The target was the HTH LytTR-type domain-containing protein from Sphingobacterium sp.

Target sequence: MEESMLLRAKQLPEQDHIIVNVEYKKTKIFLHEISYIEGLKDYVKIYLVDRESPLLTRSNLRGMEKILPTVDFLRIHNSFIVNKNRIEQVGQSKLTLPETALPIGKKYIKNIEQFI

Starting nanobody (both chains numbered sequentially): QVQLVESGGGPVEAGGSLRLSCAASGRTSSINNMAWFRQAPGKEREFLSVLTFNFELTSIADSVKGRFTMSRDPAKITVYLQMNGLKPEDTAVYYCAASSSKILSGLRRPEKYDDWGQGTQVTVSS

In silico complex, binder last:
Amino acid sequence: MEESMLLRAKQLPEQDHIIVNVEYKKTKIFLHEISYIEGLKDYVKIYLVDRESPLLTRSNLRGMEKILPTVDFLRIHNSFIVNKNRIEQVGQSKLTLPETALPIGKKYIKNIEQFI
Amino acid sequence: QVQLVESGGGPVEAGGSLRLSCAASGRTSSINNMAWFRQAPGKEREFLSVLTFNFELTSIADSVKGRFTMSRDPAKITVYLQMNGLKPEDTAVYYCAASSSKILSGLRRPEKYDDWGQGTQVTVSS
């Protein structure tokens, strides 16, 4: 029993959600629900799969990068973090998601090499 | 249309090195990517490396990472594959391929390439 629990602890579960404040309430967001994140001056817009309106939380993309797993999320632009599992195609200056196309910033171009 | 000509193959002893070249001619202005593949007898074509001409991004197969290096001639549409530490398992026909795609994802797949060379044989003896 205890040895089996230690083996399971060594295979820690992957992070599956984040918690952010939306309209003064702590809001749980599962990682697989996130399509992409747009950074604005004082807040970020979190765009969810199959939702028209993003969630807004007071943060910036640097802060979002600290709480999001790099295995699942990628900074591609000064203004965008994308869910890697949502990427359909990667081009020279933009990438496509099922819902939209996002620009790839020049200083982030090396981050897309993994998709070649 | 684009013509690709590989050169630099041949016999080599295990542990040795070879440098393959691929020269492109014809409508070379349409080329956005060039890649190296290989095919051993009875096996499917295996991706080795690709270089994108825009932004000079590269990708290399894990099986040859650290031993093979792809590069290009800045003055002409020619790419190279430097192969070090060769093993008998590297014995294959090596192909150069070119793509006009501006889509970078999926460039490891042979079906993404419009033009192919005739190949050059590399034979690594033990």

All structures and binding outcomes here were computed predictions, not measurements.

## Step 1: L107I

L107I, in the binder's CDR3, underperformed the starting design in silico. Leucine had rested against target I116, whereas the variant could not be placed reliably. Isoleucine is equally hydrophobic but branches nearer the backbone, so shape may have mattered.

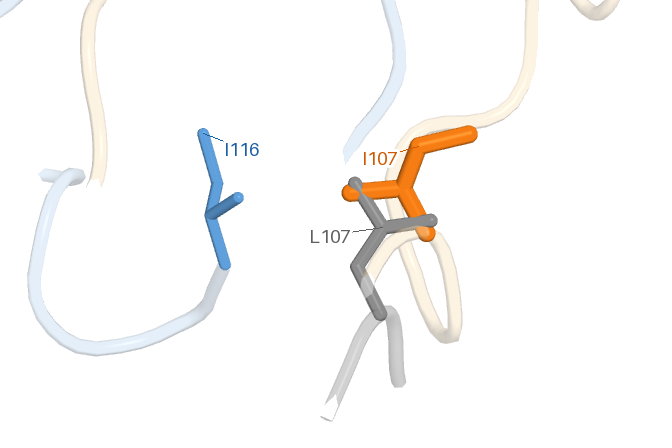
Binder edit L107I beside target I116, with the old side chain gray, the new one orange and target residues blue. The close-ups each come from a single predicted structure, whose polar contacts are dashed; a bond that most other predictions lack is treated as absent in the text.

## Step 2: S105I

With S105I in CDR3, the modelled interaction got weaker. Serine had hydrogen-bonded to the backbone of target V90 through both its main chain and its side chain. The variant's position was uncertain, but isoleucine has no hydroxyl to make the side-chain bond, a plausible cost.

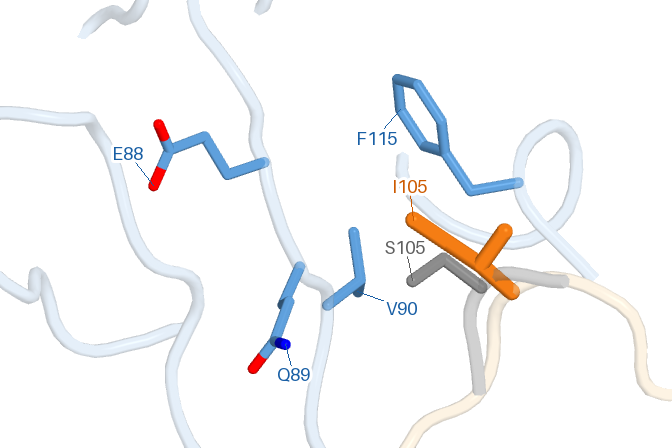
Binder edit S105I with target E88, Q89, V90 and F115.

## Step 3: L107Y

L107Y also underperformed in silico, and no dependable binding arrangement emerged. With a large aromatic ring faring poorly as well as isoleucine, the spot beside target I116 seemed to suit leucine's particular shape.

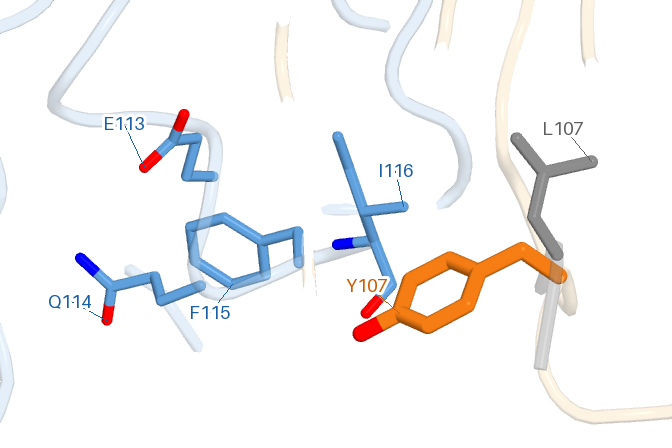
Binder edit L107Y, laid onto the earlier design's pose, with target E113, Q114, F115 and I116.

## Step 4: T58F

T58F, in CDR2, weakened the modelled interaction. Threonine had used its backbone to hydrogen-bond with target E113. A rigid ring may have disturbed this stretch, though the variant's placement was too doubtful to show it.

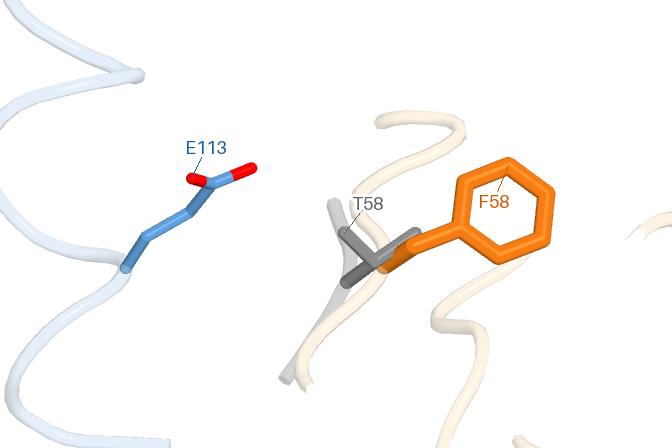
Binder edit T58F, laid onto the earlier design's pose, with target E113.

## Step 5: K102S+I103T+R109D

The CDR3 combination K102S+I103T+R109D underperformed in silico. Binder K102 had lain against target Q92 and shared a backbone hydrogen bond with it, I103 had touched target Q89, and binder R109 had made no lasting contact. The variant lacked a trustworthy model, and no single edit could be blamed.

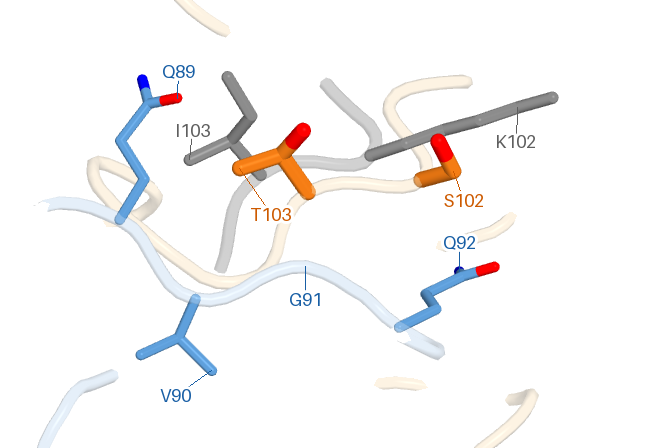
Binder edits K102S and I103T with target Q89, V90, G91 and Q92.

## Step 6: L104Y+S105R+G106W

After L104Y+S105R+G106W, the modelled interaction was weaker. Binder L104 and S105 had both paired with the backbone of target V90, while G106 had only grazed target F115. Three larger side chains may have crowded this close approach, but the variant's position was unresolved. The starting design remained the best so far.

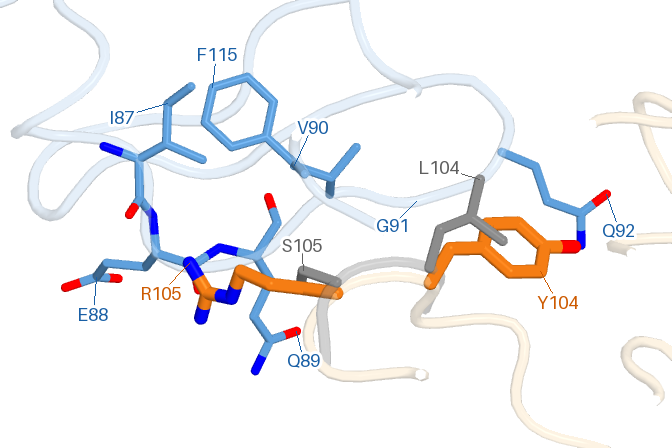
Binder edits L104Y and S105R, laid onto the earlier design's pose, with target I87 to Q92 and F115.

## Step 7: S105T

S105T outperformed the starting design in silico and was carried forward. Threonine kept the side-chain hydrogen bond to the backbone of target V90, although the main-chain bond was absent from this model. It added packing against target Q89 and V90, and binder L104 also reached V90. Unlike isoleucine, threonine offers a methyl group while keeping a hydroxyl, which probably suited this site.

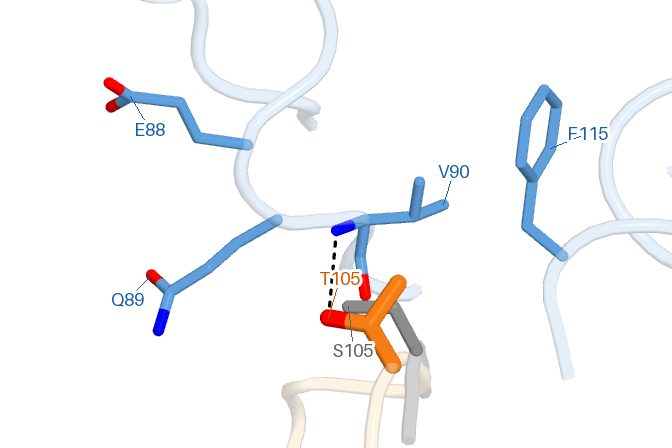
Binder edit S105T with target E88, Q89, V90 and F115.

## Step 8: F55K

F55K, in CDR2, left the modelled interaction about the same and was not kept. Phenylalanine had contacted target I109, and lysine lay against both I109 and Q92. Its long hydrocarbon stem could apparently stand in for the ring.

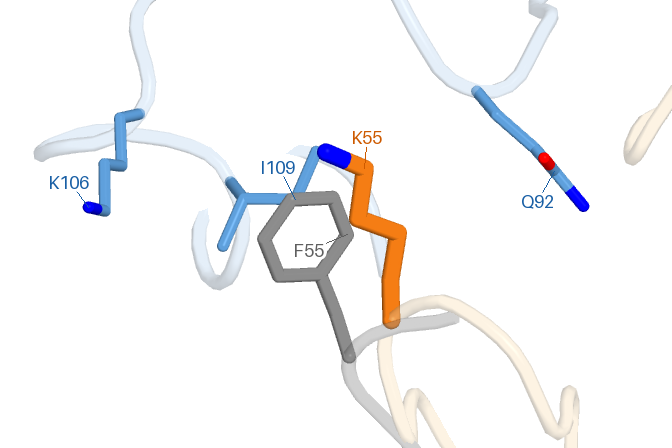
Binder edit F55K with target Q92, K106 and I109.

## Step 9: K102E

The modelled interaction got stronger with K102E, which joined the best design so far. Both residues made the same backbone hydrogen bond with target Q92, and binder L104 lost its contact with target V90. The contacts therefore did not explain the gain, though the reversed charge may have contributed.

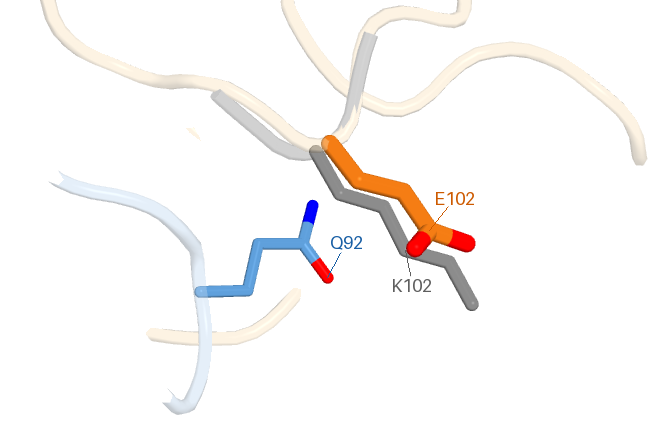
Binder edit K102E with target Q92.

## Step 10: L104I

L104I outperformed the best design so far in silico and was retained. Isoleucine preserved the backbone pairing with target V90 and the contacts with Q92 and I116, while trading G91 for V90 and I112. Binder I103 also gained contact with V90. A better fit among these hydrophobic target residues presumably outweighed the loss of the contacts that binder L57, S59 and L107 had made with target I116.

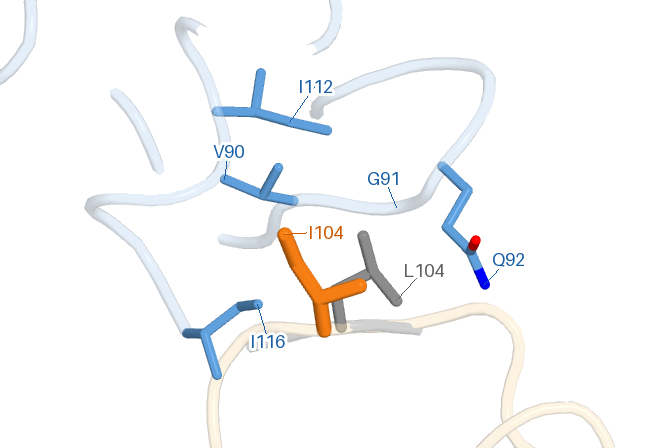
Binder edit L104I with target V90, G91, Q92, I112 and I116.

## Step 11: T52V+L57Q+E102Q

T52V+L57Q+E102Q made the modelled interaction far weaker. In CDR2, V52 only brushed target Q92, where threonine had packed, and Q57 kept target E113 but lost leucine's contacts with I109 and I112. Q102 retained only the main-chain bond to target Q92, losing glutamate's packing there and its further bonds to the backbone of Q92 and S93. Binder T58 lost its bond to target E113, and I104 its contact with I112. A polar glutamine facing the hydrophobic helix was a likely cost, but was not tested alone.

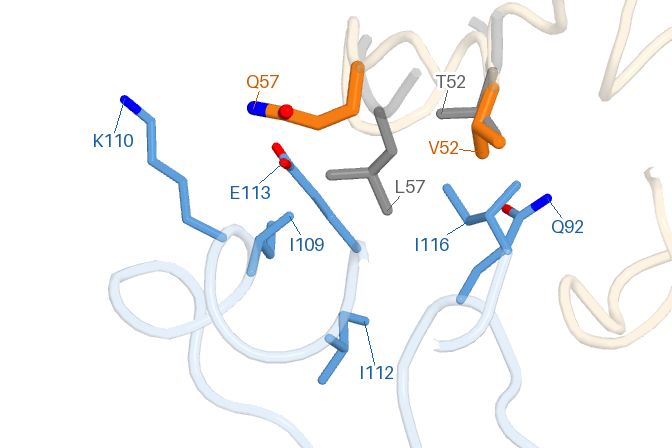
Binder edits L57Q and T52V with target Q92, I109, K110, I112, E113 and I116.

## Step 12: T52V+F55K+T58K

The CDR2 combination T52V+F55K+T58K outperformed the best design so far in silico, and all three edits were carried forward. Each residue kept its predecessor's contacts: V52 with target Q92, K55 with Q92 and I109, and K58 with E113 through its backbone. Binder I103 lost contact with target V90, so the contacts gave no clear reason for the gain. Added positive charge near target E113 might have helped, but no edit could be credited individually.

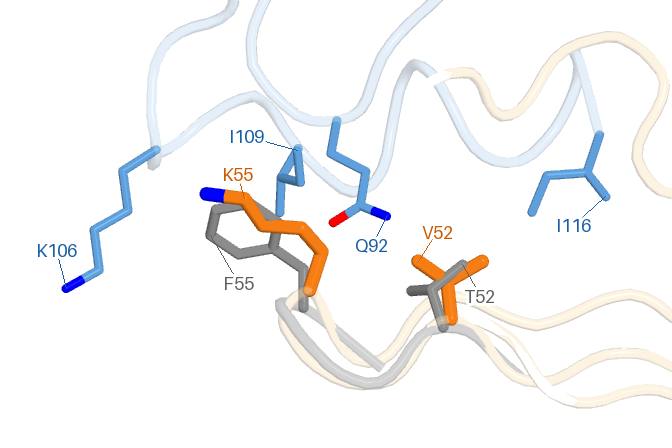
Binder edits F55K and T52V with target Q92, K106, I109 and I116.

## Step 13: K55F+E102K+T105S

Restoring three starting residues with K55F+E102K+T105S weakened the modelled interaction. F55 touched target I109 but no longer Q92, and K102 kept the backbone bond with Q92. S105 held both bonds to target V90 but lacked the contact threonine now made with F115. Binder N54 gained a hydrogen bond to target Q92, while V52 and I103 lost their packing on target Q92 and Q89, respectively.

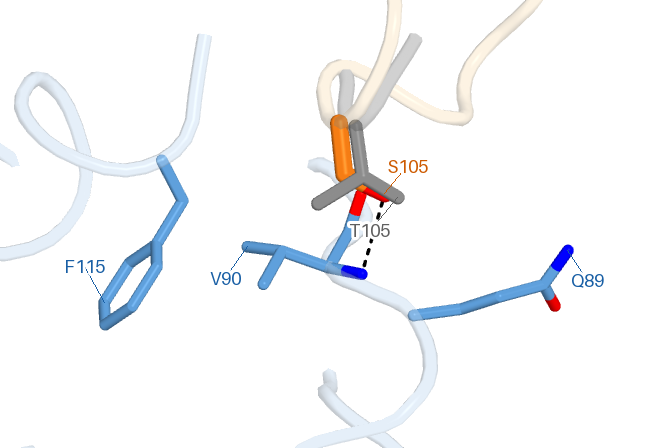
Binder edit T105S with target Q89, V90 and F115.

## Step 14: T105L

T105L underperformed in silico. Leucine still touched target F115 but lost both hydrogen bonds and the packing with V90, although binder I103 regained contact there. Together with S105I, this suggested that hydrophobic bulk could not replace a small hydroxyl-bearing side chain.

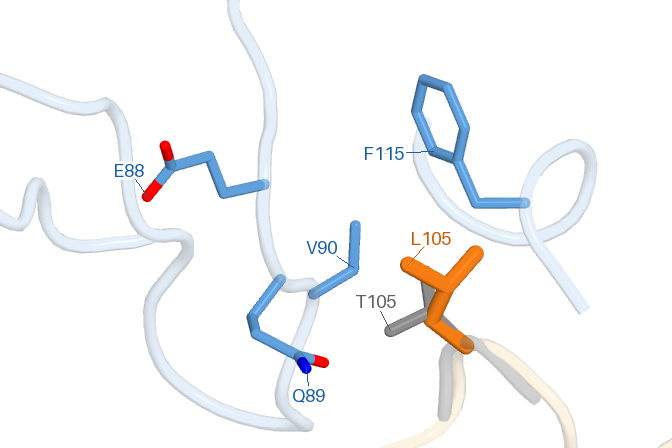
Binder edit T105L with target E88, Q89, V90 and F115.

## Step 15: T105S

T105S alone performed about as well in silico as the best design so far, which kept its threonine. Serine maintained both bonds and the packing with target V90 but lost F115, while binder I104 picked up target G91. In this background the hydroxyl seemed to matter more than the methyl, so the decline in step 13 probably involved the other two edits.

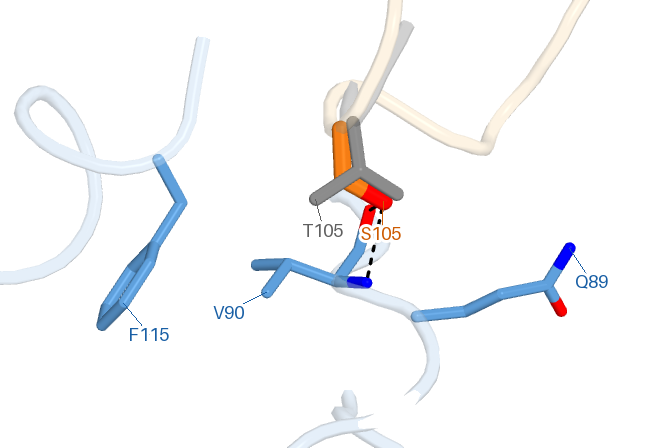
Binder edit T105S with target Q89, V90 and F115.

## Step 16: N32L+T105S+R108Y

With N32L+T105S+R108Y, the modelled interaction got weaker. Binder position 32, in CDR1, only skimmed target Q92 before and after, and S105 again lost target F115. Arginine at binder position 108 had lain against target I116 and hydrogen-bonded to its backbone, whereas tyrosine scarcely reached it. Since T105S alone had been neutral, losing this bond was a plausible cause, though N32L could not be excluded.

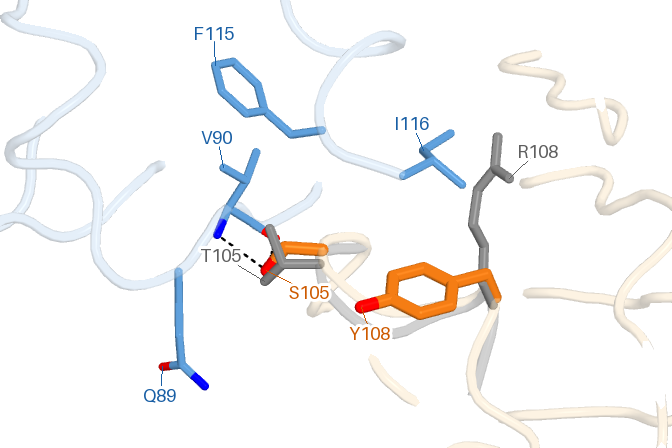
Binder edits T105S and R108Y with target Q89, V90, F115 and I116.

## Step 17: K55M

K55M underperformed in silico. Methionine kept lysine's contacts with target Q92 and I109 and added I112, while binder L57 regained target I116. However, binder E56 lost its backbone hydrogen bond to target K110, which may have outweighed the extra packing.

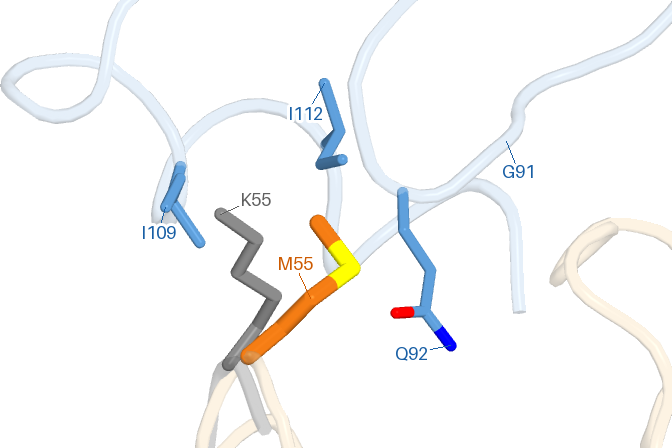
Binder edit K55M with target G91, Q92, I109 and I112.

## Step 18: N54R

N54R, in CDR2, made little difference to the modelled interaction and was not kept. Both side chains made only glancing contact with target Q92, suggesting a peripheral position. Binder S101 gained a backbone hydrogen bond to Q92, and I103 lost contact with target Q89.

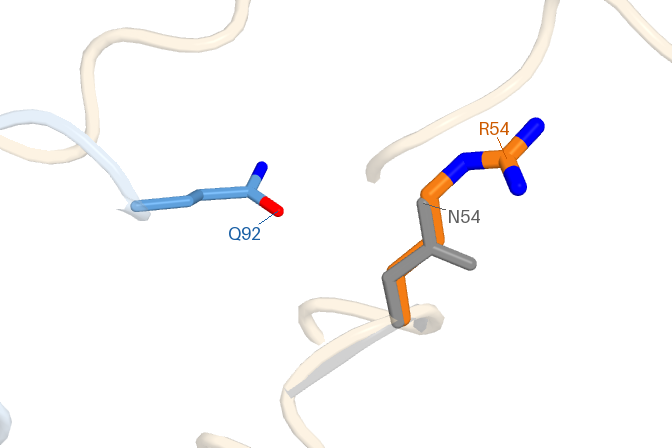
Binder edit N54R with target Q92.

## The final design

The overall best design came from step 12 and carried T52V+F55K+T58K+K102E+L104I+S105T. It far outperformed the starting design in silico, with moderate confidence in its predicted interface.

Final sequence: QVQLVESGGGPVEAGGSLRLSCAASGRTSSINNMAWFRQAPGKEREFLSVLVFNKELKSIADSVKGRFTMSRDPAKITVYLQMNGLKPEDTAVYYCAASSSEIITGLRRPEKYDDWGQGTQVTVSS

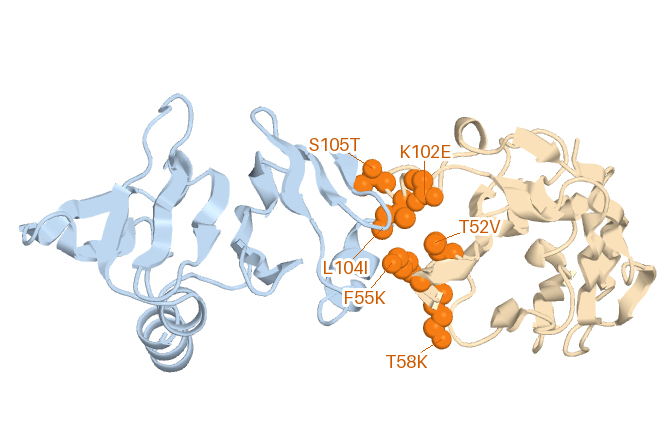
The whole final complex, with the target pale blue, the binder pale orange and side chains that differ from the start as orange spheres.

## What the predictions favored

The predictions favored a CDR3 whose backbone paired with target V90 and Q92 through binder positions 102, 104 and 105. Glutamate was preferred to lysine at 102, and isoleucine at 104 fitted among target V90, I112 and I116. Position 105 called for a small hydroxyl-bearing residue, threonine or serine. Binder R108, bonded to the backbone of target I116, appeared worth keeping.

In CDR2, the favored arrangement laid binder L57 across target I109, K110, I112 and E113, flanked by backbone bonds from binder positions 56 and 58 to target K110 and E113. Valine at 52 and lysines at 55 and 58 helped as a group.

The predictions disfavored isoleucine or leucine at binder position 105, isoleucine or tyrosine at 107, phenylalanine at 58 and methionine at 55. On evidence from combined edits only, they also argued against glutamine at 57, tyrosine at 108 and bulky residues across 104 to 106.